Shaping an antibody against the RWD domain of RNF14

The surface we are looking at lies on the RWD domain of the mouse E3 ubiquitin-protein ligase RNF14. The patch the antibody covered was mostly helical, with one stretch near the start of the domain and two near its end, joined by a short loop. Every structure and every effect on binding here came from computational prediction, not from measurement at the bench.

The target sequence was: DELLALASIYDADEFRKAESVQGGETRIYLDLPQNFKIFVSGNSNESLQNSGFEYTICFLPPLVLNFELPPDYPSSSPPSFTLSGKWLSPTQLSALCKHLDNLWEEHRGRVVLFAWMQFLKEETLTY

The starting antibody Fv, our first parent, was: VH: QVQLVQSGAEVKKPGASVKVSCKAFGYTFTNDPIHWVRQAPGQGLEWVGWIDPENGETNYAQKFQGRVTMTRDTSISTAYMELSRLRSDDTAVYYCARFDKYLMALDIWGQGTMVTVSS VL: DIQMTQSPSSVSASVGDRVTIACRASESVKKFDNWYQQRPGKAPQLLIYAAVILQSGVPSRFSGSGSGTDFTLTINSLQPEDFATYYCQQGKSSPLTFGGGTKLEIK

Here is the predicted structure of the unmutated complex.
Amino acid sequence: DELLALASIYDADEFRKAESVQGGETRIYLDLPQNFKIFVSGNSNESLQNSGFEYTICFLPPLVLNFELPPDYPSSSPPSFTLSGKWLSPTQLSALCKHLDNLWEEHRGRVVLFAWMQFLKEETLTY
Amino acid sequence: QVQLVQSGAEVKKPGASVKVSCKAFGYTFTNDPIHWVRQAPGQGLEWVGWIDPENGETNYAQKFQGRVTMTRDTSISTAYMELSRLRSDDTAVYYCARFDKYLMALDIWGQGTMVTVSS
Amino acid sequence: DIQMTQSPSSVSASVGDRVTIACRASESVKKFDNWYQQRPGKAPQLLIYAAVILQSGVPSRFSGSGSGTDFTLTINSLQPEDFATYYCQQGKSSPLTFGGGTKLEIK
């Protein structure tokens, strides 16, 4: 039921239900502030740390959340998941995952995937 | 058990003020805004405003601007709504409700506090 | 302010009937239409959020549909405990606004 509802909310390129298991993949595309800039460091063999490049971008690759719903979800167990983001450090990913766990605890006994996707969409850039 | 428990019914005269409390149980009070919604007898639901328990920021419906003050005490997980210069058409049940900011819905409601304004 | 126009204002129906309640927003609220049930003398309770997602504990005979401006609550196979008033509500932006309510009476 939750997976069908989410499929009705999101486009196919944002949400895919797995064929043979209770699980799926969601891709979260962030809305960037205008003139959002990233700084790309230069080659580590260079003597100057400031040899990096600054880019103005209007697009980041999506966050990817892979999940599987255990038989006792949502009554007892959260979804199992992996979260990846090509532009996030391990520390940032760990903090995001910790917050997903906190959201599960706040929603314990209720379905949580929509709340997880909303959190990742709205707050990832602040991490 | 997640719940919001409100203070008891009040009877006030026109011109007075009322302060209704809303105590949160079973979740981290500062995580989600508390909204206030009222309902006059036999009428629909009317949004009054919200407070962010984390920082105390408020937003009030234009109709109540200047008469309503929302506060909170994070040490006792309690939100308050004070309405001043009461008039007979303020007679209503006043609800507090948690706005789950990721669901964008009022998912937990207090039991309501009847406020009666009569001469 | 986003106005939510709800129809009908009341419905009289029998146990087992299918009942449909409509709600229209004055501008797009995307999927952020919510539905609440209020039994006489009780606080409202969340039934459906994000237009289509059932809150925990809500019977499967309730369903929601729609997006943008037009939304529908459907009760399939009405039960006696469904006697209540139903409100739609947009959660997209302040001020939060409610529909005028639909009183469901069982004949």

Each mutant was compared with its parent, the best design up to that point. Antibody residues carry the prefix VH or VL, and all others belong to the target. Numbering runs sequentially along each chain.

We begin with VH D100E in CDR-H3 and VL F32W in CDR-L1, which together were predicted to impair binding. Both enlarged a side chain while keeping its character, but neither parent nor mutant could be placed reliably on the target, so no contact explained the loss.

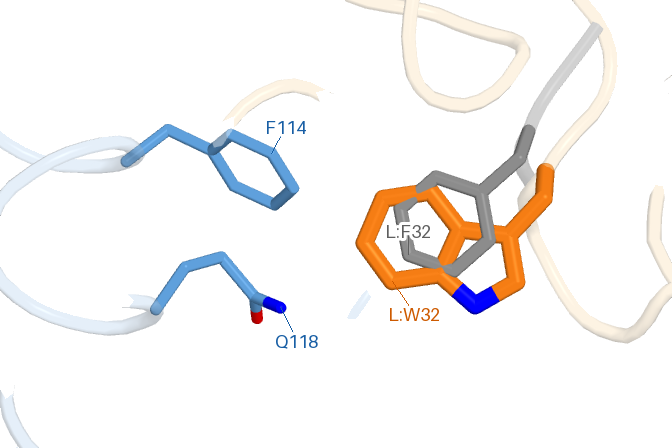
VL F32W is shown with target F114 and Q118, with the old side chain in gray, the new one in orange and target residues in blue. Throughout, dashed lines are the polar contacts of just the one model drawn; only those that persist from model to model count as bonds in the text.

For the mutant with VH N31R in CDR-H1 and VL I53G in CDR-L2, the modelled interface was worse. One replacement added positive charge and the other removed a hydrophobic side chain, but the binding geometry was too uncertain to say which mattered.

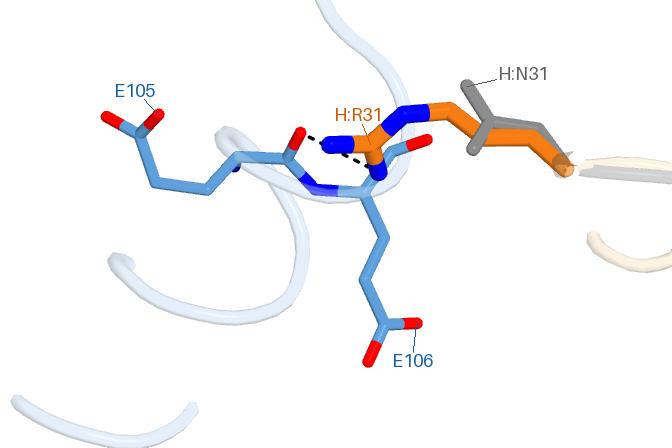
VH N31R is shown with target E105 and E106, the parent superimposed on the mutant's pose.

With VH N31K and VL S93T, the latter in CDR-L3, the antibody was expected to bind less readily, though this result carried some doubt. Again there were no dependable contacts to interpret.

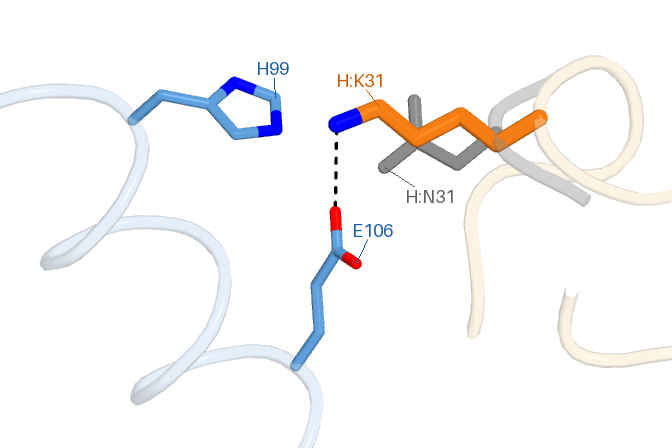
VH N31K is shown with target H99 and E106.

The VH Y102V mutant, modelled with the target, seemed a weaker binder. It traded a large aromatic ring in CDR-H3 for a small branched side chain. Perhaps the ring offered useful surface, but without a settled complex that remained a guess.

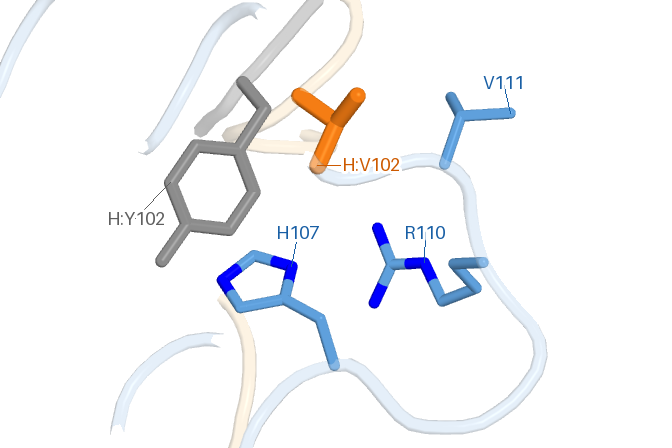
VH Y102V is shown with target H107, R110 and V111, the parent superimposed on the mutant's pose.

Next came VH D32Y with VL K31H, and predicted affinity rose sharply. The antibody now took up a well-defined position. In CDR-H1, VH Y32 lay against E106 and hydrogen-bonded to it, while in CDR-L1, VL H31 rested on I9. Plausibly, aspartate had been repelled by the glutamate, and a histidine ring suited the hydrophobic isoleucine. Their shares of the gain could not be separated, and both went into the new parent.

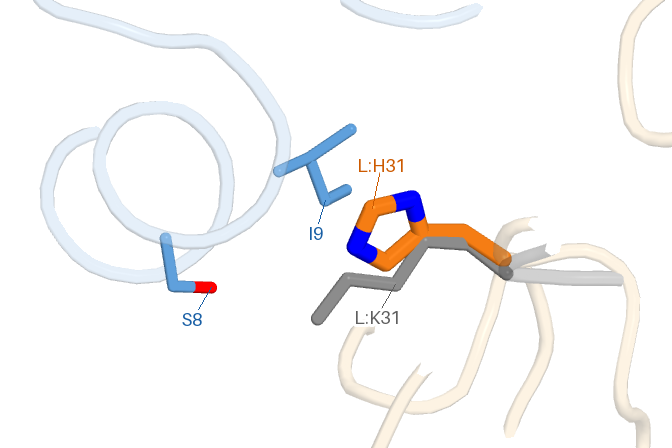
VL K31H is shown with target S8 and I9.

As for VH L103S with the reversal VL H31K, the antibody ended up far worse in predicted binding. In the parent, VH L103 in CDR-H3 had grazed H107, F114 and A115, and VL H31 had met I9. The mutant had no reliable placement at all. Losing nonpolar contact at either site might have been responsible.

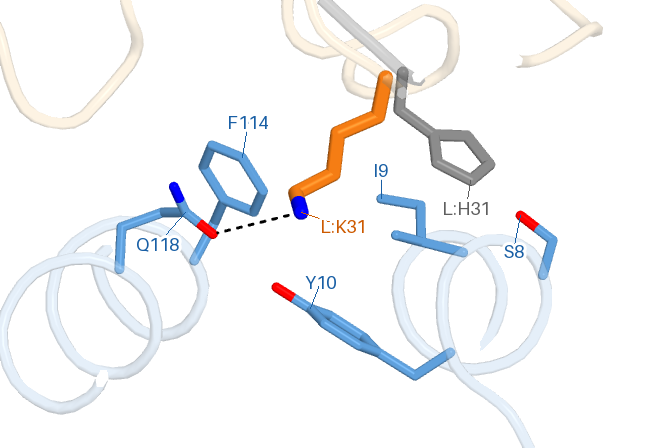
VL H31K is shown with target S8, I9, Y10, F114 and Q118.

Combining VH Y32S with VL F32D impaired computed binding. The short serine lost the tyrosine's hold on E106, and the aspartate lost the phenylalanine's packing against F114 and Q118. Neither found a lasting partner, which suggested that at least one of those rings was doing useful work.

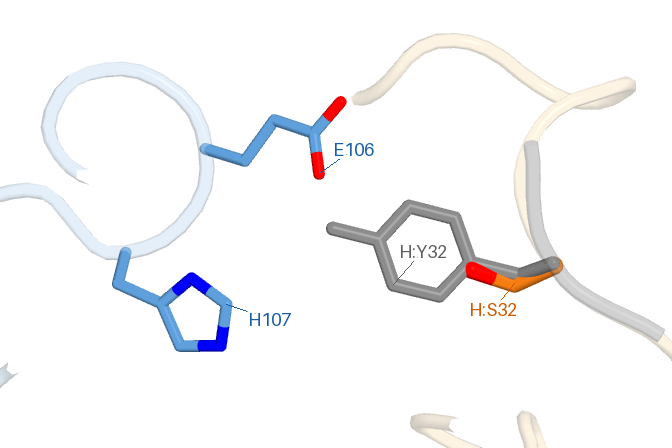
VH Y32S is shown with target E106 and H107.

For VH N31K with VL D33L, the interface was predicted to bind about as well as the parent's. VH K31 turned a hydrogen bond with E106 into a salt bridge, while VL position 33 made no consistent contact in either form. Elsewhere, VL H31 reached F114, and VL S56 hydrogen-bonded to the backbone of G109. Notice that these extra contacts brought no clear benefit, so the parent stayed.

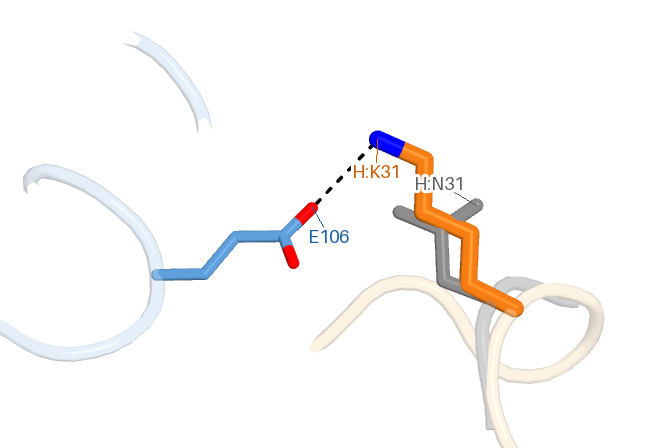
VH N31K is shown with target E106.

When VH N31K was paired with VL F32W, the modelled antibody bound far less readily. The parent's bond from VH N31 to E106, and its packing of VL F32 against F114 and Q118, gave way to an uncertain arrangement. Since the lysine had just been tolerated, suspicion fell on the bulky tryptophan, although it was not tested alone.

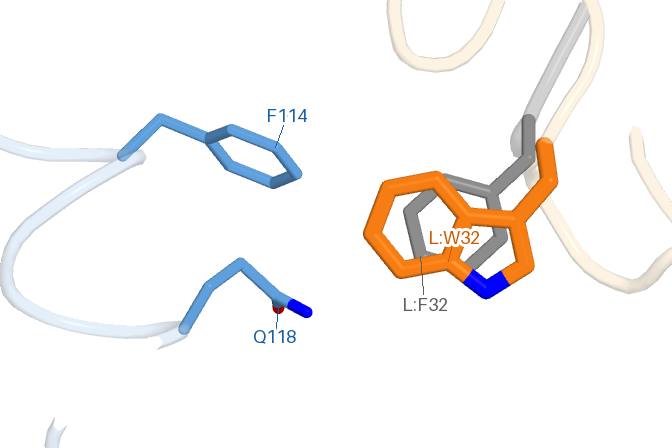
VL F32W is shown with target F114 and Q118.

The single mutant VL F32Y seemed, as modelled, much the same as a binder. Packing against F114 and Q118 was exchanged for a hydrogen bond to Q118, and VL S56 gained one to the backbone of G109. It looked like an even trade between rings of similar size, and the replacement was not kept.

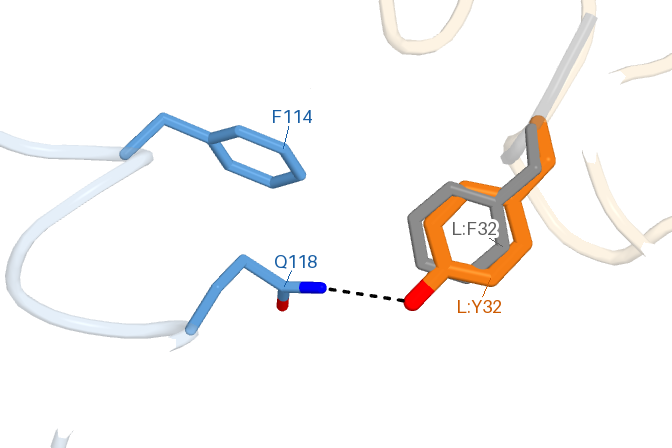
VL F32Y is shown with target F114 and Q118.

With VH K101Q and VL F32W, predicted affinity fell steeply. Glutamine removed the charge behind a salt bridge from VH K101 to E123, and tryptophan enlarged the ring that had met F114 and Q118. The complex was no longer well defined. Either replacement could have contributed, though this tryptophan had now appeared in three poorer mutants.

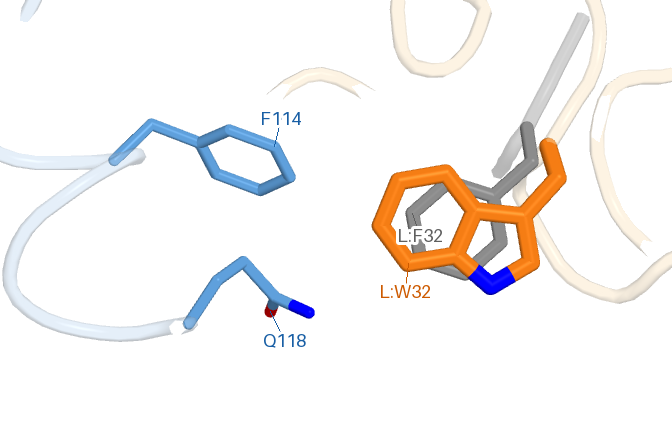
VL F32W is shown with target F114 and Q118.

As for VL Q55E in CDR-L2, the antibody ended up binding better in the prediction. Glutamine had only brushed R110 in the target's loop, whereas glutamate formed a salt bridge with it. The two side chains are nearly the same shape, so the added charge was the likely reason. This mutant became the parent.

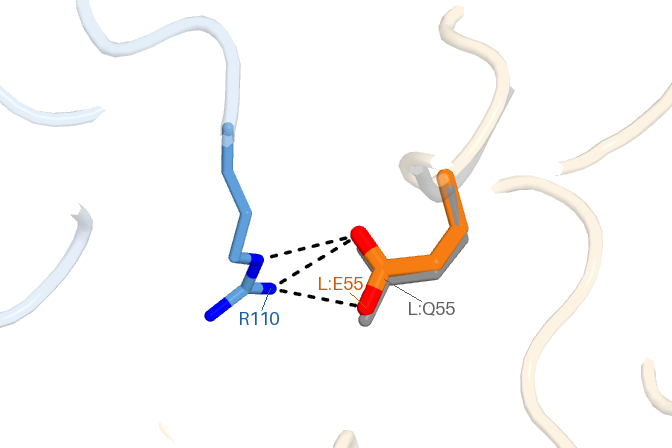
VL Q55E is shown with target R110.

VH N31K together with VL E55Q was predicted to weaken binding. VH K31 again made a salt bridge with E106, and VL H31 gained a hydrogen bond to the backbone of I9, but VL Q55 kept only a glancing contact with R110. Those gains apparently could not repay the lost charge pair.

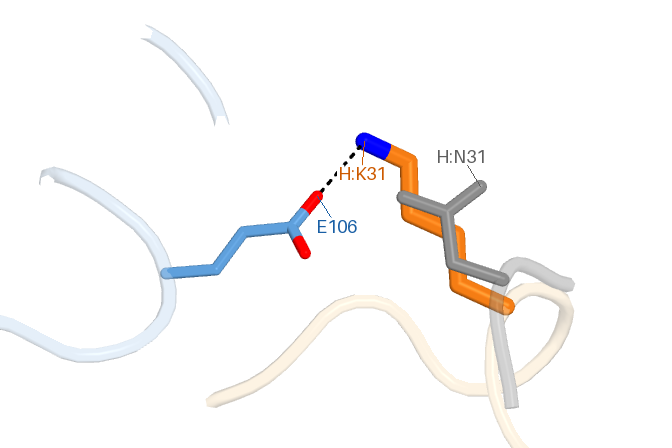
VH N31K is shown with target E106.

For VH D100H with VL H31K, computed binding was about unchanged. VH H100 preserved a hydrogen bond to H107, VL K31 lay against F114 as well as I9, and VH L103 settled onto A115. Against that, E123 lost its salt bridge to VH K101 and its hydrogen bond to VH Y102, and VL S56 came off R110. Lysine was thus tolerable at VL position 31 in this setting, but neither replacement was carried forward.

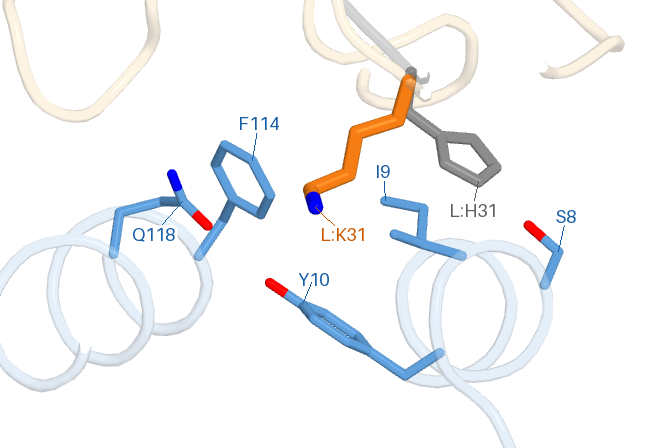
VL H31K is shown with target S8, I9, Y10, F114 and Q118.

Given VH N31K and VL F32W again, now on the parent carrying VL E55, the antibody was expected to bind less readily. VH K31 paired with E106, and VL W32 covered F114 and Q118, where this parent's phenylalanine met only Q118. VH D100 and VH L103 also engaged R110, and VL H31 reached F114. However, VH Y32 lost its hydrogen bond to E106 and VL Y49 left F114, losses that may have outweighed the gains.

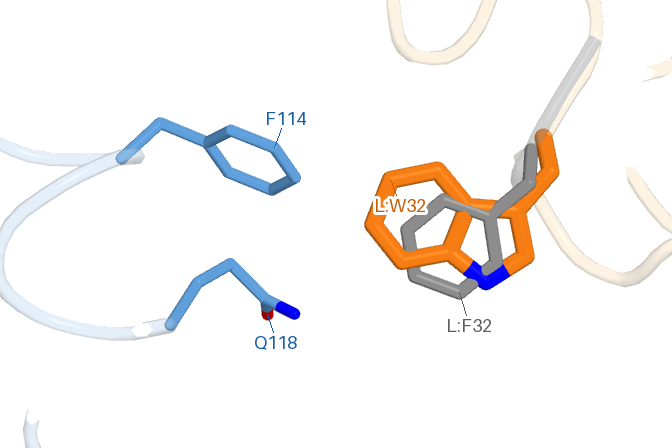
VL F32W is shown with target F114 and Q118.

The mutant with VH N31Y and VL E55D, modelled in the complex, seemed no different as a binder. VH Y31 leaned on E106 in place of the old hydrogen bond, and the shorter VL D55 still made the salt bridge with R110, suggesting that charge mattered more there than length. VH L103 added packing against R110, and VL H31 against F114, but the parent remained.

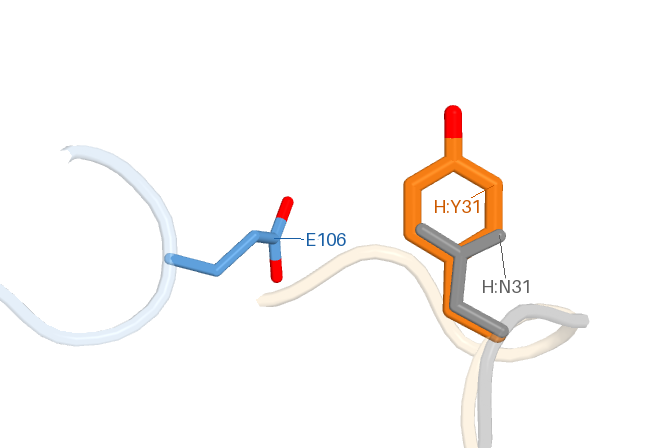
VH N31Y is shown with target E106.

With VH N31H and VH M104K, predicted affinity went up. VH H31 kept the hydrogen bond to E106. In CDR-H3, VH M104 had lacked a stable partner, whereas VH K104 formed a salt bridge with E122, and neighbouring VH L103 gained packing against A115. The new charge pair was a plausible explanation, but neither replacement was tested alone. Both were kept.

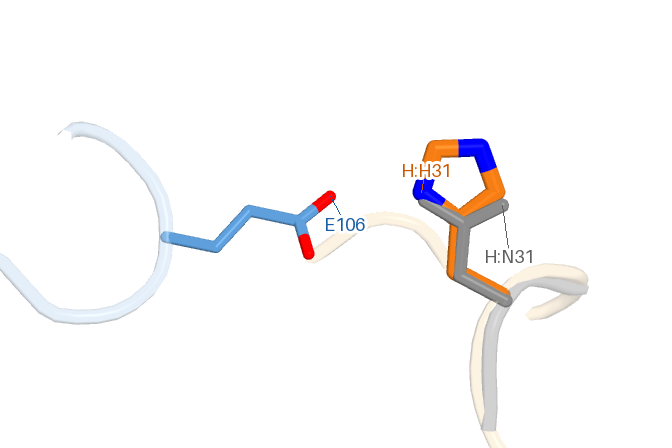
VH N31H is shown with target E106.

That mutant was the best design of the series, carrying VH N31H, VH D32Y, VH M104K, VL K31H and VL Q55E. It was predicted to bind far better than the start, although confidence in its modelled interface was only moderate.

Its sequence was: VH: QVQLVQSGAEVKKPGASVKVSCKAFGYTFTHYPIHWVRQAPGQGLEWVGWIDPENGETNYAQKFQGRVTMTRDTSISTAYMELSRLRSDDTAVYYCARFDKYLKALDIWGQGTMVTVSS VL: DIQMTQSPSSVSASVGDRVTIACRASESVKHFDNWYQQRPGKAPQLLIYAAVILESGVPSRFSGSGSGTDFTLTINSLQPEDFATYYCQQGKSSPLTFGGGTKLEIK

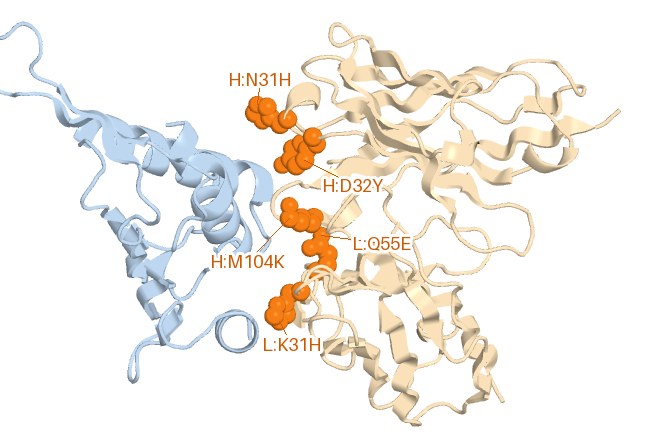
The whole final complex is shown with the target in pale blue, the binder in pale orange and the side chains that differ from the start as orange spheres.

So what did this target want from a binder? On its charged surface, the predictions favored complementary partners. The clearest case was an acid at VL position 55 facing R110, which also paired with VH D107, though the like-charged VH R98 sat close by. The best design met E106 with hydrogen bonds from VH Y32 and VH H31, E122 with the positive VH K104, and H107 with a hydrogen bond from VH D100.

On the more hydrophobic surface, the predictions favored rings and nonpolar side chains. VH Y102 lay across target L103, A115, Q118, F119 and E123, with VH L103 beside it on H107 and A115. VL H31, VL Y49, VL A50, VL V52 and VL I53 covered the patch formed by A5, I9 and F114, while phenylalanine or tyrosine suited VL position 32 next to Q118.

The predictions argued against shrinking VH Y102 to valine or neutralizing VL E55. Less firmly, because the evidence came from paired replacements, they also argued against tryptophan or aspartate at VL position 32, and against serine in place of VH Y32 or VH L103.